# A nanobody against a PaaD-like protein

The target was a PaaD-like protein (DUF59) from Acidobacteriaceae.

Target sequence: MPLTEAEIRDALRDVYDPELPVNIVDLGLVYKVDLAADPDAPGLVPKQKVIIDLTLTTPGCPSHAQITEQIRNRLAGLQEVSTTEVNLVWEPKWSPARISLEAQQKLGIA

Starting nanobody, numbered sequentially along the chain: AVQLQASGGGFVQPGGSLRLSCAASGFTSSIYAMGWFRQAPGKEREFVSAILIGSGLTYYADSVKGRFTISRDNSKNTVYLQMNSLRAEDTATYYCAASDYLGLRHIESYNYWGQGTQVTVSS

Predicted starting complex, target first:
Amino acid sequence: MPLTEAEIRDALRDVYDPELPVNIVDLGLVYKVDLAADPDAPGLVPKQKVIIDLTLTTPGCPSHAQITEQIRNRLAGLQEVSTTEVNLVWEPKWSPARISLEAQQKLGIA
Amino acid sequence: AVQLQASGGGFVQPGGSLRLSCAASGFTSSIYAMGWFRQAPGKEREFVSAILIGSGLTYYADSVKGRFTISRDNSKNTVYLQMNSLRAEDTATYYCAASDYLGLRHIESYNYWGQGTQVTVSS
């Protein structure tokens, strides 16, 4: 069965910001998840390429490499994933309003 | 107008202690973090410590970890920096800053700044 965007986002809830005790999905850092079939990948399981549009809470933050590596490692654990591409994007501009309500409460914002 | 008033600097011998205070007033929007930065003559301003206002989570530069403690008085919109075991390299102007963002260690996340208070550590 091919993976869904929702399943990818669920996997990404295991990836945490290096400074905040909140996963990147609940922080609202995952702007886009694209899935494309990868018919050239070997094996009996159909494979998909995953493309992630990722933003950061602060432009120029050095933690993007850590987050990107964690995303690739987490998704490489899925048999249906052949490759993962992570693009840093800055539009629309991130704000604390993008944080989930539960995470806002954990951070003392809401 | 947002105002941050830093105080508590002074002259102290190596090994001594100081406590800095930063009182915040005039905010019309949510402030999520407050922090301390320092600047020695001829050097760039560097991160020292930060605290999330709502949760109380704290962050420290490696150079001050174990010696400095940041805290907040929930009732007074005031943060404190207790500086123990002071060293000559701690000599700097210390600036209090506030952020309506969540980039705690990153100077570009802080958009409100106090005037600073001088700390001088010398024998």

None of these binders was made or assayed; all structures and outcomes are computed predictions.

## CDR3 and CDR2 around the target's loops

Trial 1, Arg105Asn in the binder's CDR3, ranked lower than the starting design. The arginine had lain against target Glu19 and formed a salt bridge with it. With the shorter, neutral asparagine, the model could not place the binder reliably, plausibly because that charge pairing was gone.

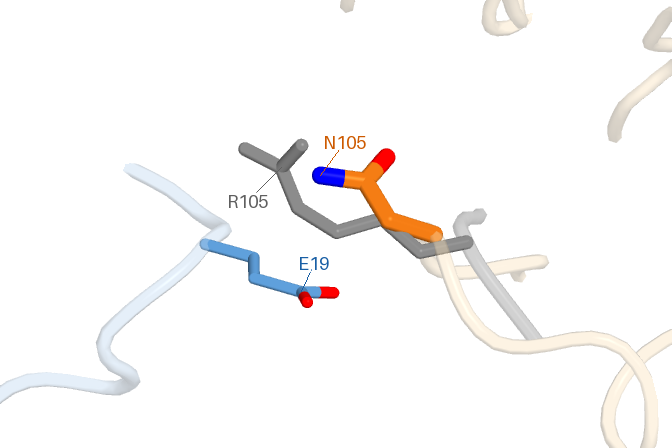
Arg105Asn beside target Glu19, with the old side chain gray, the new one orange and the target blue. Dashes in these pictures mark polar contacts in a single prediction; some don't hold up in repeat predictions, and the text doesn't count them.

Trial 2 combined Leu102Val with Arg105Lys and was predicted to bind far more weakly. Binder Leu102 had rested against the hydrophobic target residues Leu20 and Trp94. Valine has less reach, and lysine keeps arginine's charge without its branched hydrogen-bonding group. No dependable complex emerged, and either edit could have been responsible.

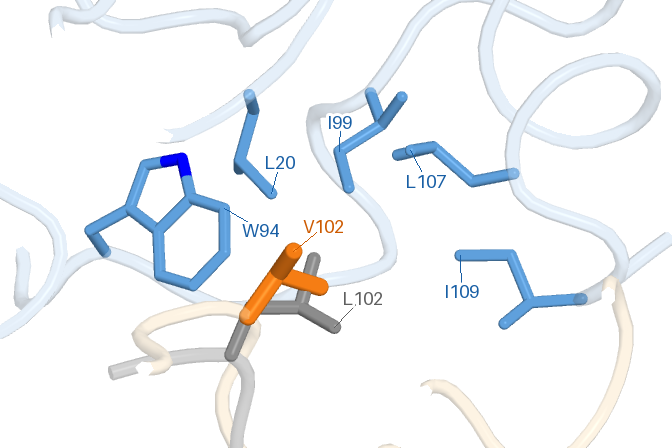
Leu102Val near target Leu20, Trp94 and Ile99.

In trial 3, Tyr101Val and His106Asp left the ranking about level, so the parent sequence stayed. Binder Tyr101 had hydrogen-bonded to target Lys93, whereas valine only grazed the surface. Position 106 exchanged packing against target Cys61 and Pro62 for a hydrogen bond to Thr58 and contact with Gly60, while binder Leu102 lost target Leu20. Gains and losses may have cancelled.

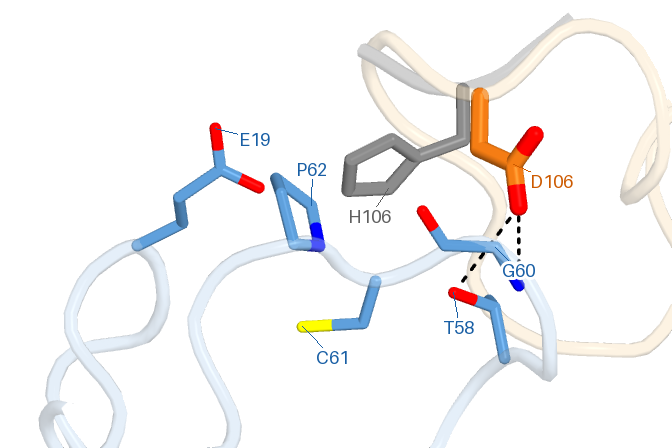
His106Asp with target Thr58, Gly60, Cys61 and Pro62.

Tyr59Ile with Glu108Asn, trial 4, was expected to hurt. In CDR2, Tyr59 had touched target Glu19 and hydrogen-bonded to its backbone, while binder Glu108 had only brushed target Thr58 and Pro59. The new placement was uncertain. Losing the tyrosine hydroxyl was a plausible cause, but was not isolated.

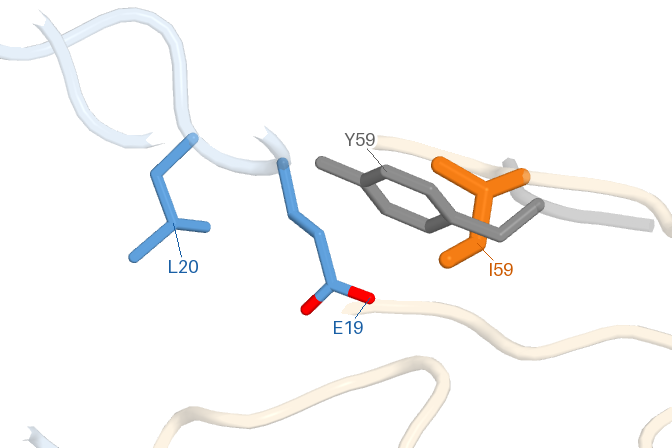
Tyr59Ile beside target Glu19 and Leu20.

Trial 5, Tyr101Asp with Gly103Thr, was less likely to bind, by the model. It replaced the tyrosine that reached target Lys93 and enlarged a glycine that skimmed target Thr57 and Thr58. The cost of desolvating a charge or crowding the loop might explain this, but there was no reliable structure to consult.

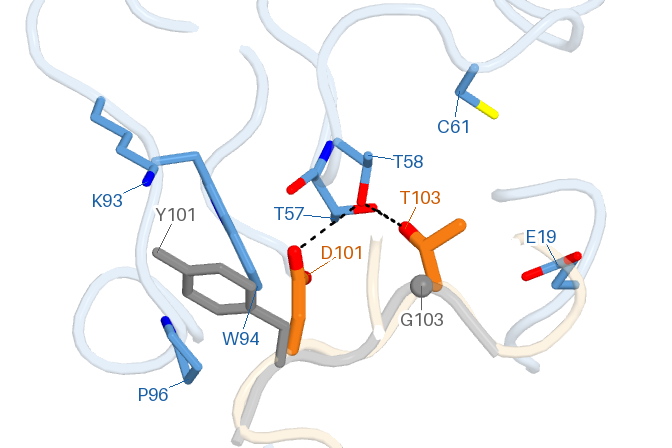
Tyr101Asp and Gly103Thr near target Thr57, Thr58, Lys93 and Trp94.

Leu102Ile alone, in trial 6, ranked lower and gave no trustworthy binding geometry. Isoleucine matches leucine in size but branches closer to the backbone. The packing against target Leu20 and Trp94 therefore seemed to depend on shape as well as hydrophobicity.

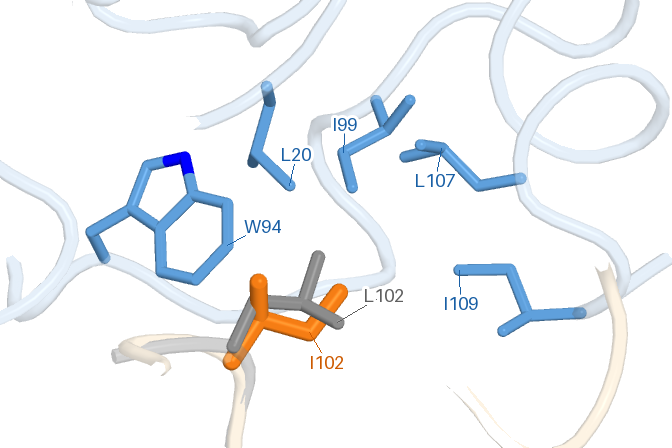
Leu102Ile among target Leu20, Trp94, Ile99, Leu107 and Ile109.

## CDR1 and CDR2 at the target's C-terminal end

Trial 7, Tyr32Leu with Ala33Val in CDR1, was predicted to bind more tightly and became the parent sequence. Leucine kept the tyrosine's contacts with target Pro96 and Ile109, and binder position 33 had no steady target contact before or after. Binder Ser55 gained a backbone-to-backbone hydrogen bond with target Leu107, suggesting that the pair helped seat neighbouring CDR2.

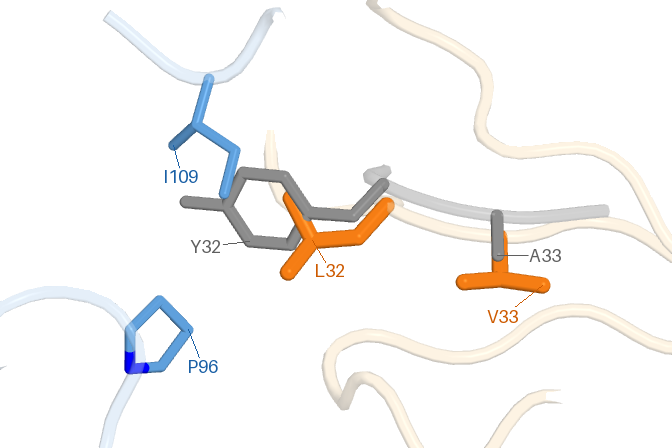
Tyr32Leu and Ala33Val with target Pro96 and Ile109.

Trial 8 paired the reversal Leu32Tyr with Ser55Trp and ranked far lower. Binder Ser55 had sat directly against target Leu107; now the model found no convincing arrangement. An indole ring may have been too bulky where the backbones met, although the reversal could also have contributed.

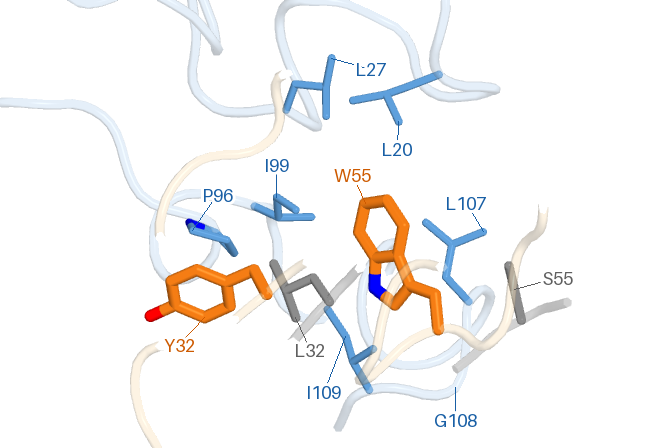
Leu32Tyr and Ser55Trp near target Pro96, Leu107, Gly108 and Ile109.

Ser55Ala, trial 9, was expected to help and was carried forward. Alanine kept both the backbone hydrogen bond and the packing with target Leu107, so neither needed the hydroxyl, and a methyl group probably suited this nonpolar neighbour better. In CDR3, Leu104 gained contact with target Leu20, while binder Gly103 lost a backbone hydrogen bond to target Thr58.

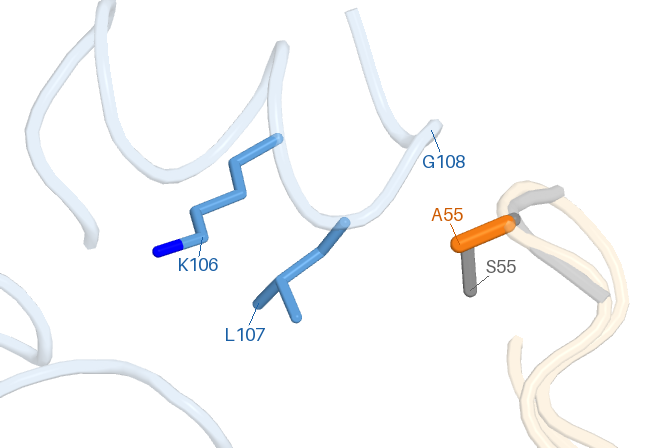
Ser55Ala beside target Lys106, Leu107 and Gly108.

## The middle of CDR3 and the CDR2 turn

In trial 10, Gly103Ser was predicted to bind more weakly. Where glycine had lightly touched target Thr57 and Thr58, serine hydrogen-bonded to target Glu19, as did the backbones of binder Leu104 and Arg105. However, Leu104 moved its packing from target Leu20 to Glu19, and binder Tyr101 lost contact with target Trp94. The added polar bonds apparently did not repay the lost hydrophobic packing.

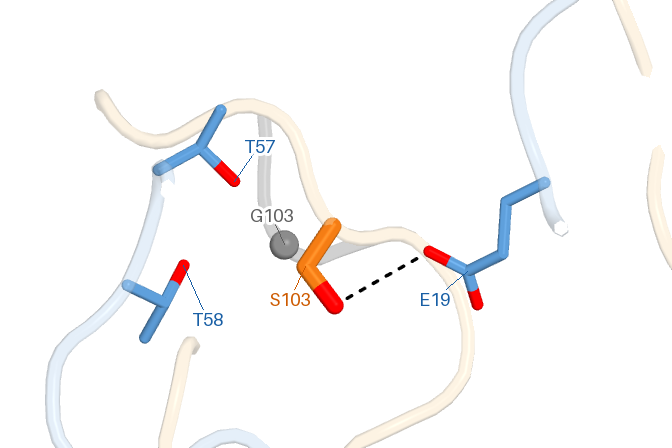
Gly103Ser with target Glu19, Thr57 and Thr58.

Trial 11, Ala55Gly, ranked lower. The backbone hydrogen bond to target Leu107 survived, but the packing against it disappeared, which pointed to a useful role for alanine's methyl group.

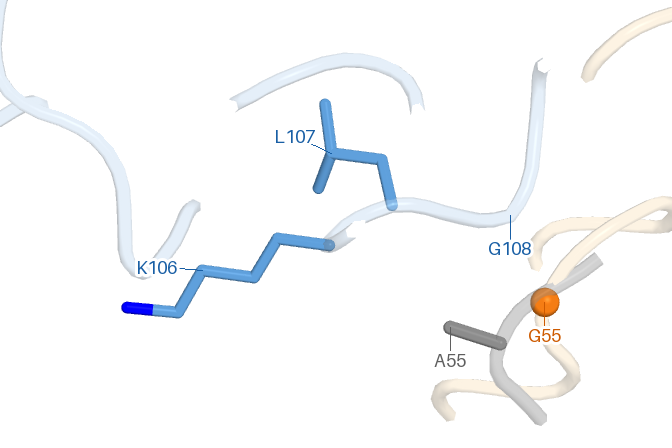
Ala55Gly beside target Lys106, Leu107 and Gly108.

Ile53Leu with Ala55Gly, trial 12, was also expected to hurt. Binder position 53 made no lasting target contact as either residue, and the glycine bonded to the backbones of target Leu107 and Gly108 without packing there. Binder Leu32, Tyr101 and Leu104 lost target Ile109, Trp94 and Leu20, respectively. Again, extra hydrogen bonding seemed a poor exchange for packing.

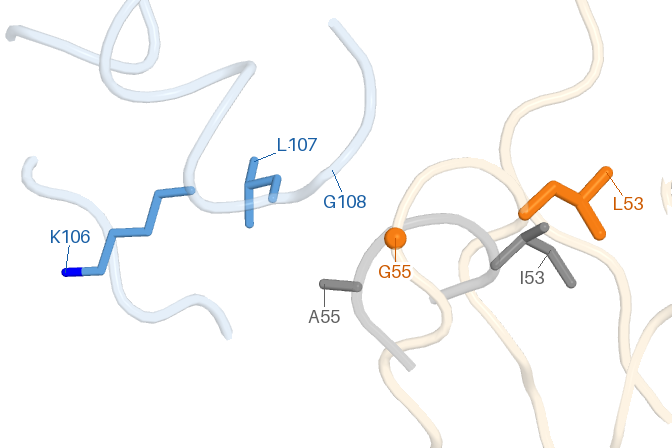
Ile53Leu and Ala55Gly with target Lys106, Leu107 and Gly108.

Trial 13, Ala55Lys with Leu102Thr, was far less likely to bind, by the model, which could not settle on a complex. A long, charged side chain replaced the methyl against target Leu107, and a small polar one replaced the leucine against target Leu20, Thr57 and Trp94. Either could have disrupted a largely nonpolar contact.

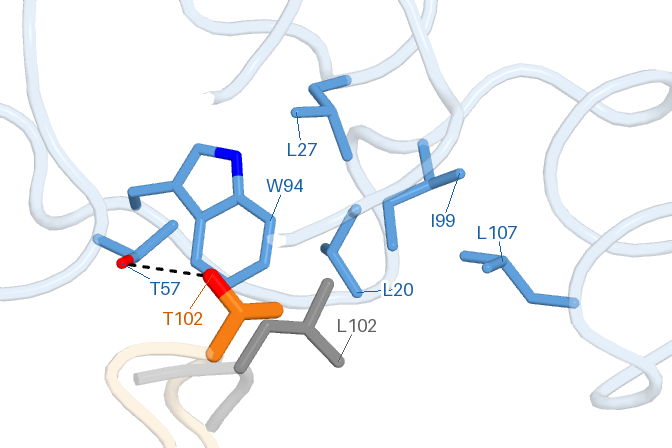
Leu102Thr among target Leu20, Leu27, Thr57 and Trp94.

## CDR3 along target Trp94 and Thr58

Tyr101Leu, in trial 14, ranked higher and entered the parent sequence. Both side chains lay against target Trp94, so the contacts alone did not explain the gain.

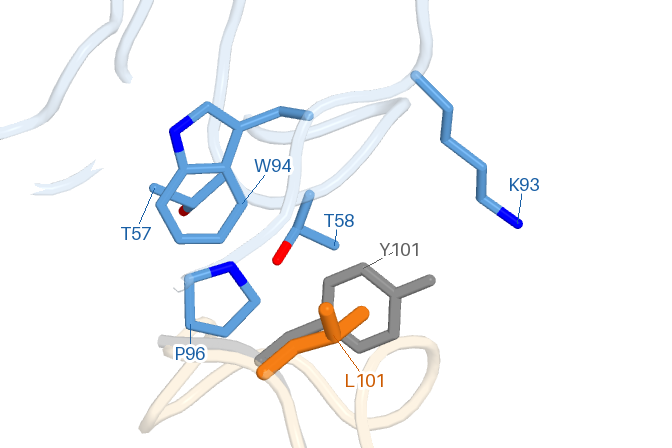
Tyr101Leu near target Thr58, Lys93 and Trp94.

Trial 15, His106Asn with Ser109Gly, was predicted to bind more tightly, and both edits were kept. Histidine had leaned on target Cys61 and Pro62; asparagine, whose amide can donate and accept hydrogen bonds, instead bonded to target Thr58 and the backbone of Pro59. Binder position 109 largely withdrew from Thr58, while binder Leu101 gained packing there. Glycine may have made room, but the two effects were not separated.

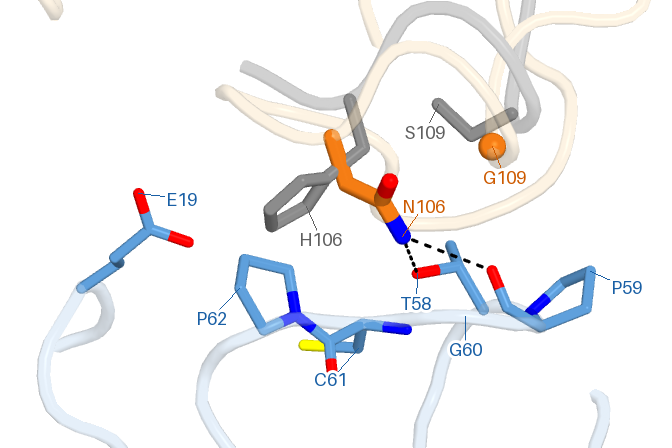
His106Asn and Ser109Gly along target Thr58 through Pro62.

In trial 16, Leu101Trp ranked far lower. Leucine had contacted target Thr58 and Trp94, whereas tryptophan rested against target Lys93 instead. The larger ring probably could not fit the space that leucine occupied.

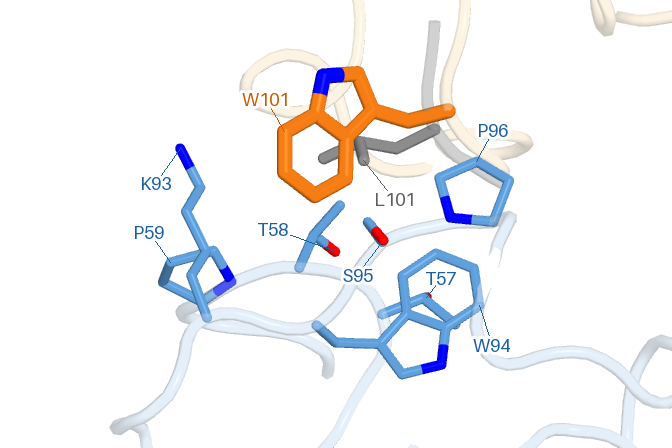
Leu101Trp near target Thr58, Lys93, Trp94 and Pro96.

Trial 17, Ala55Ser with Asn106Ser, was predicted to bind more weakly. Binder Ser55 retained the contacts with target Leu107, although trial 9 had favored alanine. Binder Ser106, perhaps too short, lost asparagine's hydrogen bonds and merely brushed target Pro59, Gly60 and Cys61. Both edits may have carried a cost.

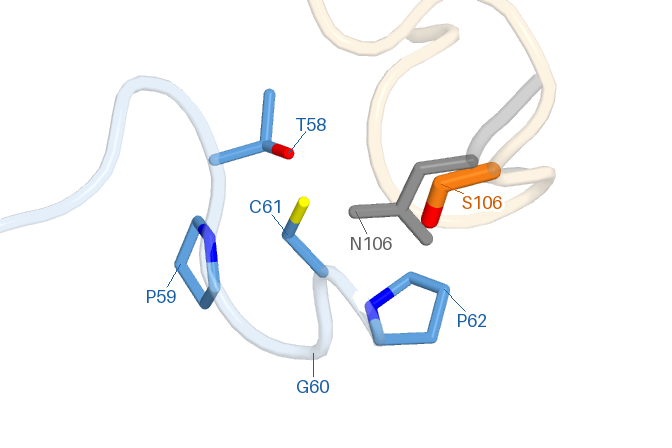
Asn106Ser along target Thr58 through Pro62.

## The whole interface

The best design came from trial 15 and ranked far higher than the start, with a confidently predicted interface. It carried Tyr32Leu, Ala33Val, Ser55Ala, Tyr101Leu, His106Asn and Ser109Gly.

Final sequence: AVQLQASGGGFVQPGGSLRLSCAASGFTSSILVMGWFRQAPGKEREFVSAILIGAGLTYYADSVKGRFTISRDNSKNTVYLQMNSLRAEDTATYYCAASDLLGLRNIEGYNYWGQGTQVTVSS

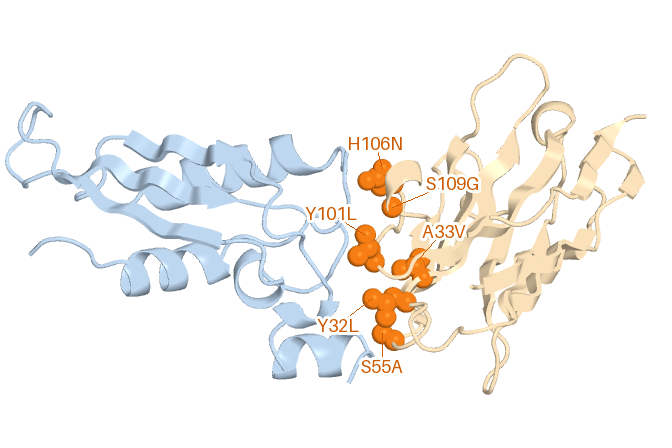
The final complex, with the target pale blue, the binder pale orange and side chains that differ from the start as orange spheres.

The predictions favored a binder rich in leucine contacts: Leu101 and Leu102 against target Trp94, Leu102 and Leu104 against target Leu20, and Leu32 against target Pro96 and Ile109. Binder Leu52 and Leu57, never varied, covered target Leu107 and Pro21. At binder position 55, alanine did best, supplying a little packing beside the backbone bond to target Leu107. The favored polar contacts came from binder Tyr59 and Arg105 at target Glu19, and from binder Asn106, introduced with Gly109, at target Thr58 and Pro59.

In the binder, the predictions disfavored beta-branched residues at 102, tryptophan at 101, replacing Gly103 or Arg105, and glycine at 55. Bulky residues at 55 also fared poorly, though only paired edits tested them. Hydrogen bonds were expected to help when the hydrophobic packing stayed intact, and did not raise the ranking when they came at its expense.